The target was an archaeal protein containing a polymerase nucleotidyl transferase domain, with the sequence: MRENEALSYEDVRDVMERLRDKLRGKVREAYIIGSVAGGYAIRGESDLDLLIVPEGSSKGLFNLMREEVYLLLDRGLSLDLIVADNETYSHLIKEARKRGIRLI

The starting design was a 79-residue minibinder: MPKLIALIAMPLPPDVAKKLRKSVSDEEVKEIFEEAKERGYELVKKNPNFKEFLKKIKKATIEVFLDKEREALIIEIEV

Folding the sequences together gives this model.
Amino acid sequence: MRENEALSYEDVRDVMERLRDKLRGKVREAYIIGSVAGGYAIRGESDLDLLIVPEGSSKGLFNLMREEVYLLLDRGLSLDLIVADNETYSHLIKEARKRGIRLI
Amino acid sequence: MPKLIALIAMPLPPDVAKKLRKSVSDEEVKEIFEEAKERGYELVKKNPNFKEFLKKIKKATIEVFLDKEREALIIEIEV
Repeated sequence: MRENEALSYEDVRDVMERLRDKLRGKVREAYIIGSVAGGYAIRGESDLDLLIVPEGSSKGLFNLMREEVYLLLDRGLSLDLIVADNETYSHLIKEARKRGIRLI
Repeated sequence: MPKLIALIAMPLPPDVAKKLRKSVSDEEVKEIFEEAKERGYELVKKNPNFKEFLKKIKKATIEVFLDKEREALIIEIEV
């Protein structure tokens, strides 16, 4: 894989650190999942995938992380966010704990 | 009581973004937004992270917003 085509955590570390600081104390868990966490993400083809386990309500979550979403968009990156608020998502939460990059 | 269950933020496709930059009227912008919205719906339906979950959720609302300044779509999925 050519170095300019890879998309890794290092490419978004600064944005993810900002997000972690904002989410601390507001959500139970947060992870990068998908191809970035798996090490096979490709710029221009792969999204940044996030999974958030909320602490109670997910109301206002986008407003809280809006600046970080915009920073990703400014870099030409797409974001997929899953809000895993109940047992329907238990499989995704288990996968995130095993294979994700933990933010919270 | 709608609650956010997913969010997608993505740049507009280059051809759509180019049309947006050339637009001079609200009518042109509305047409561009409808084209972008249709592409956004297709991407949600094809997305492996959401495809199987959307089949299981009986009452999901998909809201699509255009950020003209960033030339991007914000797609919210709520129940």

The site centred on a target strand running from Leu79 to Ala84, flanked by a helix bearing Phe62, Tyr70 and Leu73. The binder's first strand paired with it, Ile5, Leu7 and Ala9 making backbone hydrogen bonds to target Val83, Leu81 and Leu79, while its third helix lay against target Asp80, Ile82 and Tyr89. All structures and outcomes were computed rather than measured, each effect being inferred from how a predicted interface was rated.

The first candidate, containing leucine 4 to alanine, phenylalanine 50 to tyrosine and glutamate 76 to aspartate, was predicted to bind more loosely than the starting design. Tyr50 added hydrogen bonds to target Asp80 and the Leu81 backbone, but Ala4 withdrew from target Val83 and lost the hydrogen bond to Ser58. These losses may have outweighed the gain.

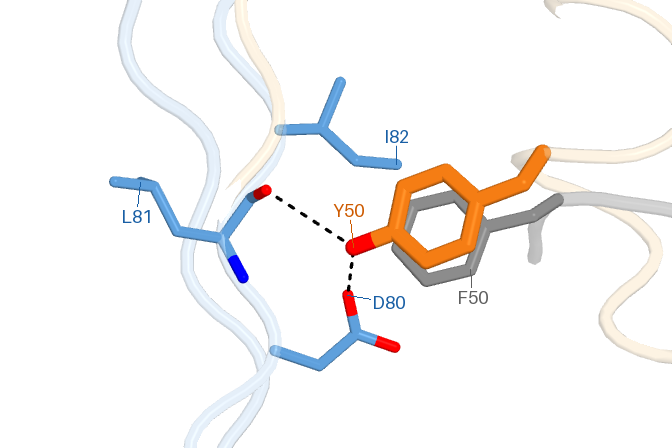
Phenylalanine 50 to tyrosine beside target Asp80, Leu81 and Ile82, with the old side chain gray, the new one orange and target residues blue. The close-ups each come from a single predicted structure, whose polar contacts are dashed; the discussion ignores those that don't recur across predictions.

For predicted binding, the combination of isoleucine 8 to valine, alanine 9 to serine and lysine 18 to arginine was harmful. Position 8 remained marginal and position 18 outside the interface. Ser9 added a hydrogen bond to the target's Leu79 backbone, although its hydroxyl was perhaps poorly suited to the nonpolar surroundings of target Leu73.

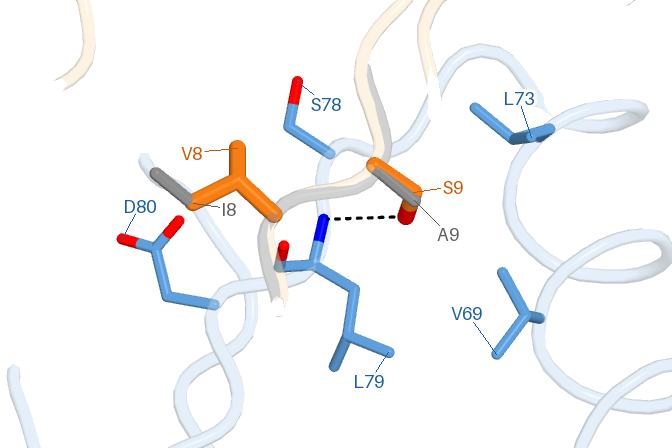
Alanine 9 to serine and isoleucine 8 to valine, near target Leu73, Leu79 and Asp80.

The alanine 6 to valine variant showed poorer predicted binding. Both side chains only grazed target Leu81, so the contacts did not explain the decline.

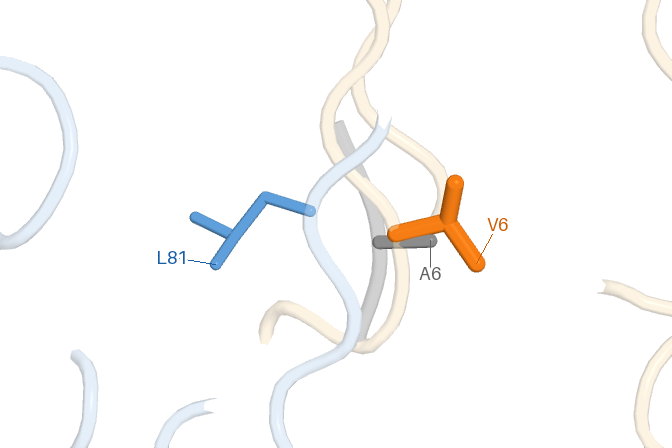
Alanine 6 to valine beside target Leu81.

Together, isoleucine 5 to serine, alanine 9 to tyrosine and arginine 70 to lysine greatly weakened predicted binding, and no reliable complex emerged. Ile5 and Ala9 had anchored the ends of the strand pairing, and Arg70 had rested on target Tyr70 and formed a salt bridge with target Asp74. Any of these interactions might have been disturbed.

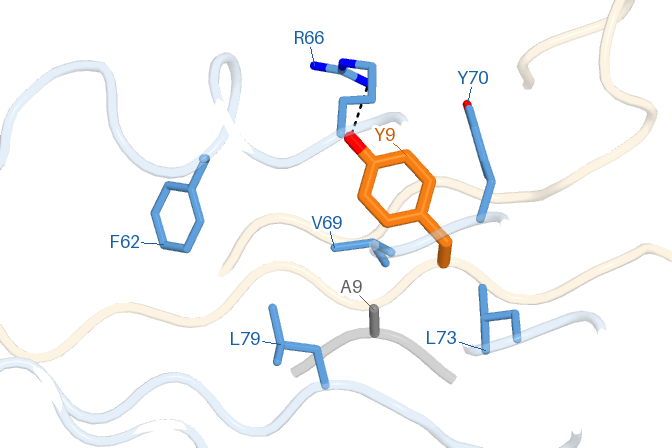
Alanine 9 to tyrosine among target Phe62, Val69, Tyr70 and Leu73.

Introducing leucine 7 to valine, isoleucine 8 to methionine and alanine 72 to tryptophan left predicted affinity essentially unchanged. Val7 preserved the packing against target Phe62 and Leu81, and Met8 remained peripheral. Trp72 reached target Tyr70 as well as Leu73, but binder Arg70 left Tyr70 and binder Pro11 left target Ser78, suggesting an even exchange. The starting design remained the current lead.

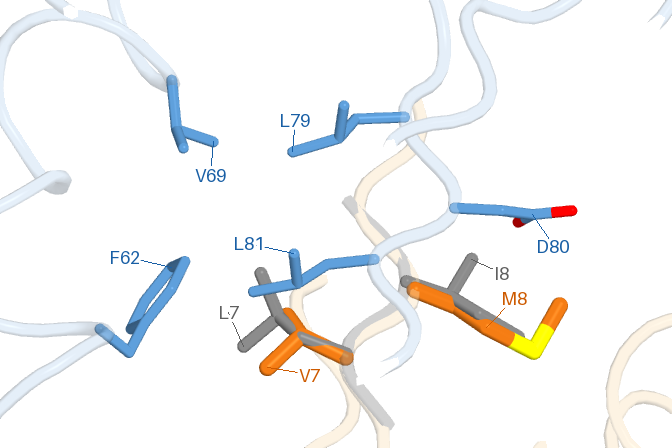
Leucine 7 to valine and isoleucine 8 to methionine, with target Phe62, Asp80 and Leu81.

The sequence containing alanine 72 to leucine alone was predicted to bind far more loosely, and could not be placed on the target with confidence. Ala72 had sat against target Leu73. Since the larger tryptophan had just been accommodated, albeit alongside other substitutions, bulk alone seemed an insufficient explanation.

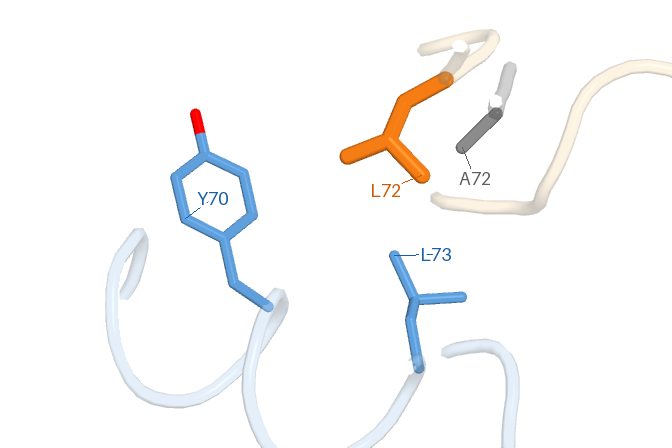
Alanine 72 to leucine beside target Tyr70 and Leu73.

In the model, leucine 7 to histidine, phenylalanine 53 to valine and alanine 72 to glycine were jointly very harmful to binding, leaving the arrangement of the chains uncertain. The original residues had made nonpolar contacts: Leu7 with target Phe62 and Leu81, Phe53 with Tyr89, and Ala72 with Leu73. Making one polar and shrinking the others plausibly eroded this packing.

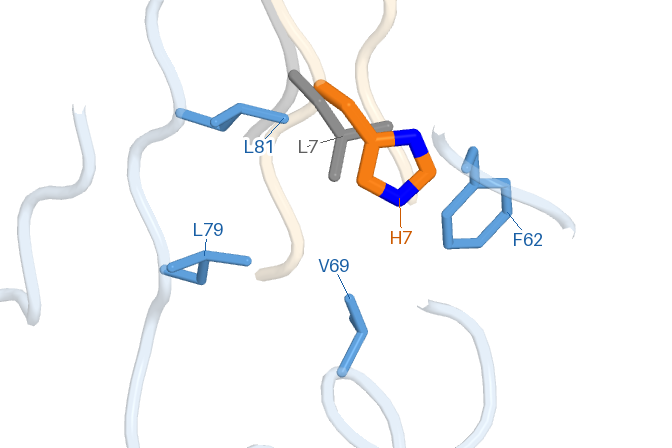
Leucine 7 to histidine near target Phe62 and Leu81, with the variant laid onto the earlier design's pose.

The isoleucine 8 to lysine variant showed better predicted binding and became the current lead. Isoleucine had only brushed target Leu79 and Asp80, whereas lysine formed salt bridges with target Asp47 and Asp80. Neighbouring side chains on a strand point in opposite directions, so position 8 faced acidic residues while positions 7 and 9 faced nonpolar ones. A long, positively charged side chain evidently suited that face.

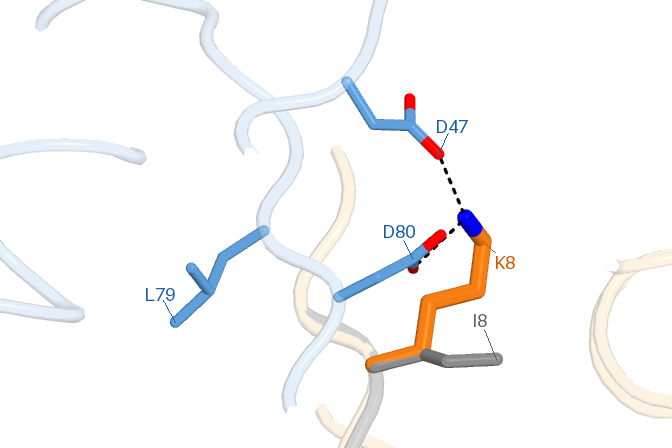
Isoleucine 8 to lysine with target Asp47, Leu79 and Asp80.

Combining methionine 10 to valine, asparagine 47 to aspartate and alanine 72 to isoleucine weakened predicted binding relative to the current lead. Binder Asn47 had hydrogen-bonded to target Asp80, and aspartate instead placed a negative charge beside it, a likely source of repulsion. Val10 packed against target Ser78 and Ile72 reached target Tyr70, but binder Ala9 lost its contact with target Leu73.

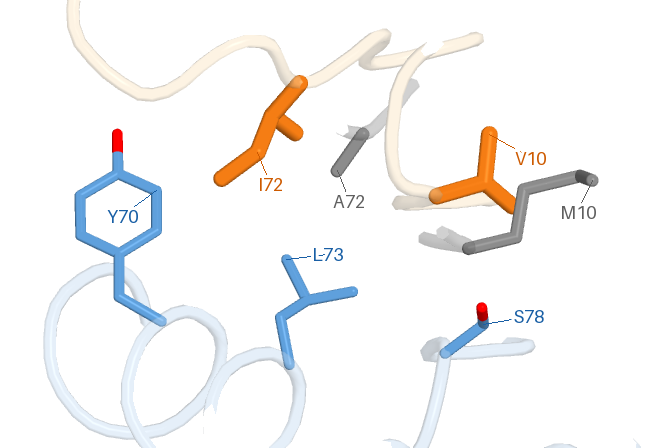
Alanine 72 to isoleucine and methionine 10 to valine, with target Tyr70, Leu73 and Ser78.

Introducing isoleucine 5 to valine, leucine 7 to isoleucine and lysine 8 to leucine decreased predicted affinity. Val5 and Ile7 reproduced their predecessors' contacts. Leu8 lay against target Asp80 but could form no salt bridge with it or with Asp47, making the lost charge the most probable cause.

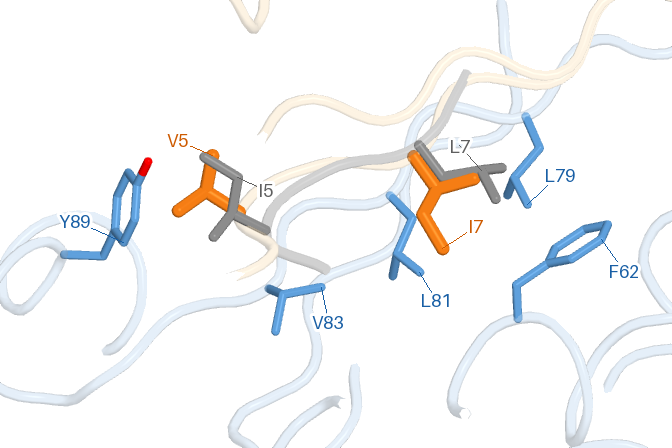
Leucine 7 to isoleucine and isoleucine 5 to valine, with target Phe62, Leu81 and Val83.

The sequence containing lysine 8 to phenylalanine, methionine 10 to threonine and asparagine 49 to lysine was predicted to bind about as tightly as the current lead, which was retained. Phe8 exchanged the salt bridges for packing on target Leu79 and Asp80, and Thr10 hydrogen-bonded to target Ser78. Meanwhile, binder Lys49 formed salt bridges with target Asp49 and Asp80, suggesting that the positive charge could be supplied from another position.

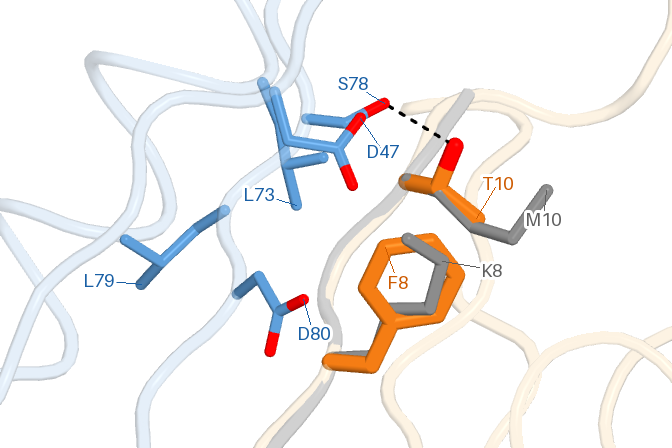
Lysine 8 to phenylalanine and methionine 10 to threonine, with target Asp47, Ser78 and Asp80.

For predicted binding, the set of leucine 7 to arginine, phenylalanine 53 to tyrosine and glutamate 76 to alanine was severely harmful, yielding no dependable structure of the complex. Glu76 had scarcely met the target, and tyrosine preserved the ring that had rested on target Tyr89. The likeliest cause was therefore Arg7, which would have had to bury a charge against target Phe62 and Leu81.

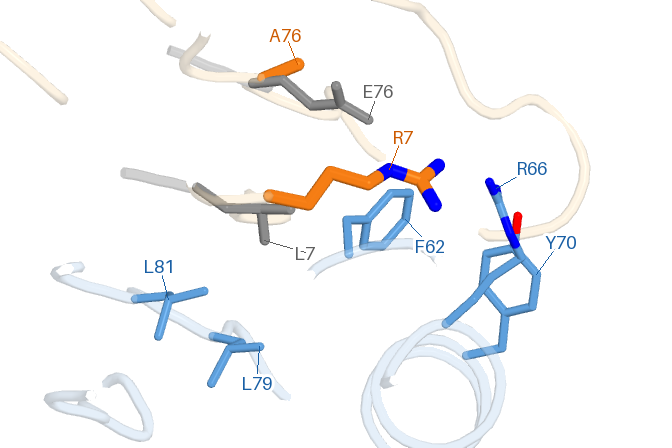
Leucine 7 to arginine near target Phe62 and Leu81, with the variant laid onto the earlier design's pose.

The variant with alanine 9 to valine, valine 16 to leucine and phenylalanine 53 to methionine showed better predicted binding, and all three substitutions passed into the current lead. Val9 kept its backbone pairing and packed against target Phe62 and Val69 in place of Leu73, as might suit a branched, strand-favouring residue. Met53 maintained contact with target Tyr89, while Leu16 lay outside the interface. Binder Asp67 also gained a salt bridge to target Arg66 and a hydrogen bond to Tyr70, although binder Pro11 lost its packing. No substitution could be credited individually.

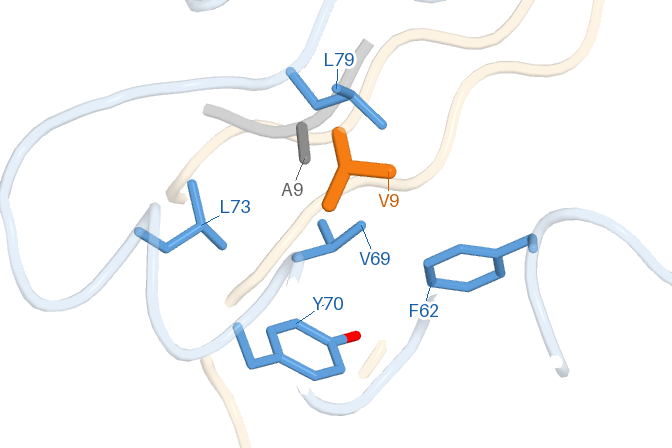
Alanine 9 to valine among target Phe62, Val69 and Leu73.

Together, aspartate 67 to asparagine, alanine 72 to glycine and isoleucine 74 to valine sharply weakened predicted binding. Neutral Asn67 held neither target Arg66 nor Tyr70, and Gly72 lost the contact that alanine had been making with Tyr70, though Val74 still reached target Phe62. Loosening this edge of the site probably mattered, and glycine may also have destabilised the binder's third strand.

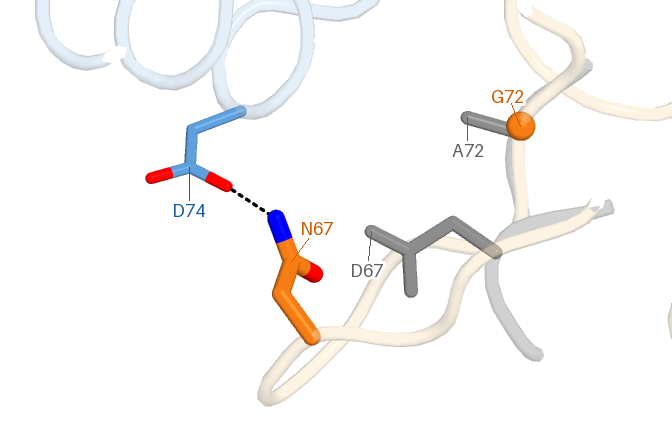
Aspartate 67 to asparagine and alanine 72 to glycine near target Asp74, with the old binder laid onto the new pose.

Introducing proline 2 to aspartate, tyrosine 41 to lysine and lysine 56 to phenylalanine increased predicted affinity, and this candidate became the current lead. Phe56 settled against target Thr88, which lysine had only skimmed. Binder Glu52 additionally engaged target His91 and Leu92, and binder Val9 reached target Leu73. The aromatic ring may have seated the third helix more closely, although indirect effects from positions 2 and 41, neither in steady contact with the target, could not be excluded.

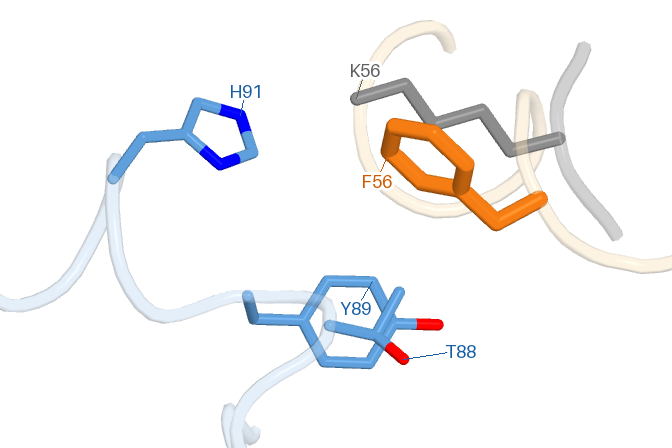
Lysine 56 to phenylalanine with target Thr88, Tyr89 and His91.

The sequence containing aspartate 2 to glutamine, valine 9 to tyrosine and isoleucine 74 to phenylalanine was predicted to bind more loosely. Gln2 remained clear of the target, Phe74 stayed on target Phe62, and Tyr9 extended its packing to target Tyr70. However, hydrogen bonds from binder Leu4 to target Ser58 and from binder Asp67 to target Tyr70 disappeared, suggesting that the larger rings displaced the binder.

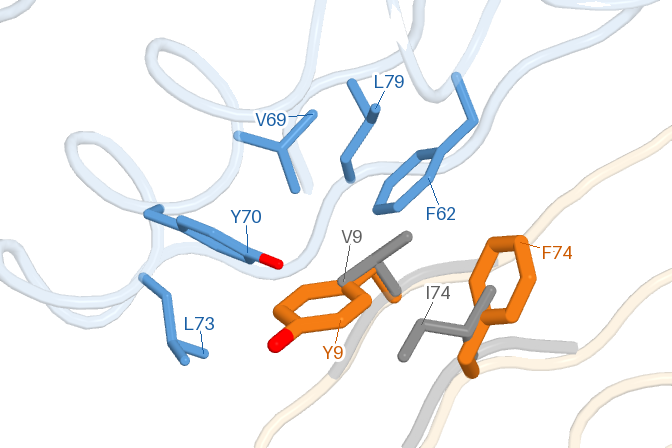
Valine 9 to tyrosine and isoleucine 74 to phenylalanine, with target Phe62, Val69, Tyr70 and Leu73.

The best design overall thus carried Asp2, Lys8, Val9, Leu16, Lys41, Met53 and Phe56. It was predicted to bind far better than the starting design, through a confidently modelled interface, and its sequence was: MDKLIALKVMPLPPDLAKKLRKSVSDEEVKEIFEEAKERGKELVKKNPNFKEMLKFIKKATIEVFLDKEREALIIEIEV

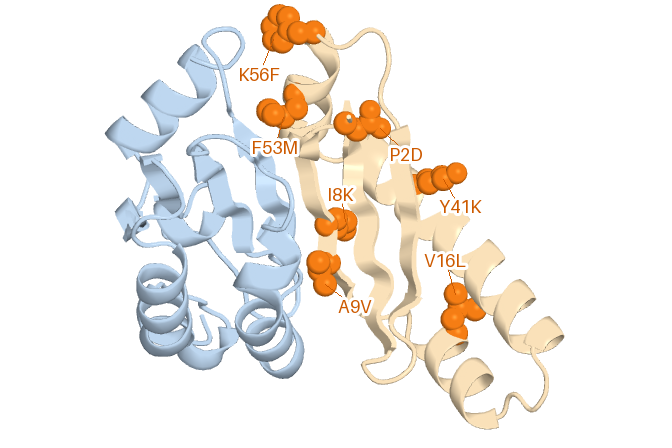
The whole final complex, with the target pale blue, the binder pale orange and side chains that differ from the start as orange spheres.

Taken together, the predictions favoured a binder strand paired with the target through positions 5, 7 and 9. They favoured modest aliphatic side chains, leucine at 7 and valine at 9, against the nonpolar patch of target Phe62, Val69, Leu73 and Leu81, supported by binder Leu4 and Ile74. On the opposite face they favoured a positive charge near target Asp47 and Asp80, with Lys8 the only improvement traced to a single substitution. The best design also used Phe50, Met53 and Phe56 to cover target Ile82, Tyr89 and Thr88, and Asp67 to meet target Arg66 and Tyr70.

The predictions disfavoured valine at binder position 6 and leucine at 72, where alanine was the safer choice. Less certainly, because they were tested only in combinations, they argued against polar or charged residues at 7, serine or tyrosine at 9, glycine at 72, loss of the charge at 67, and an acidic residue beside target Asp80.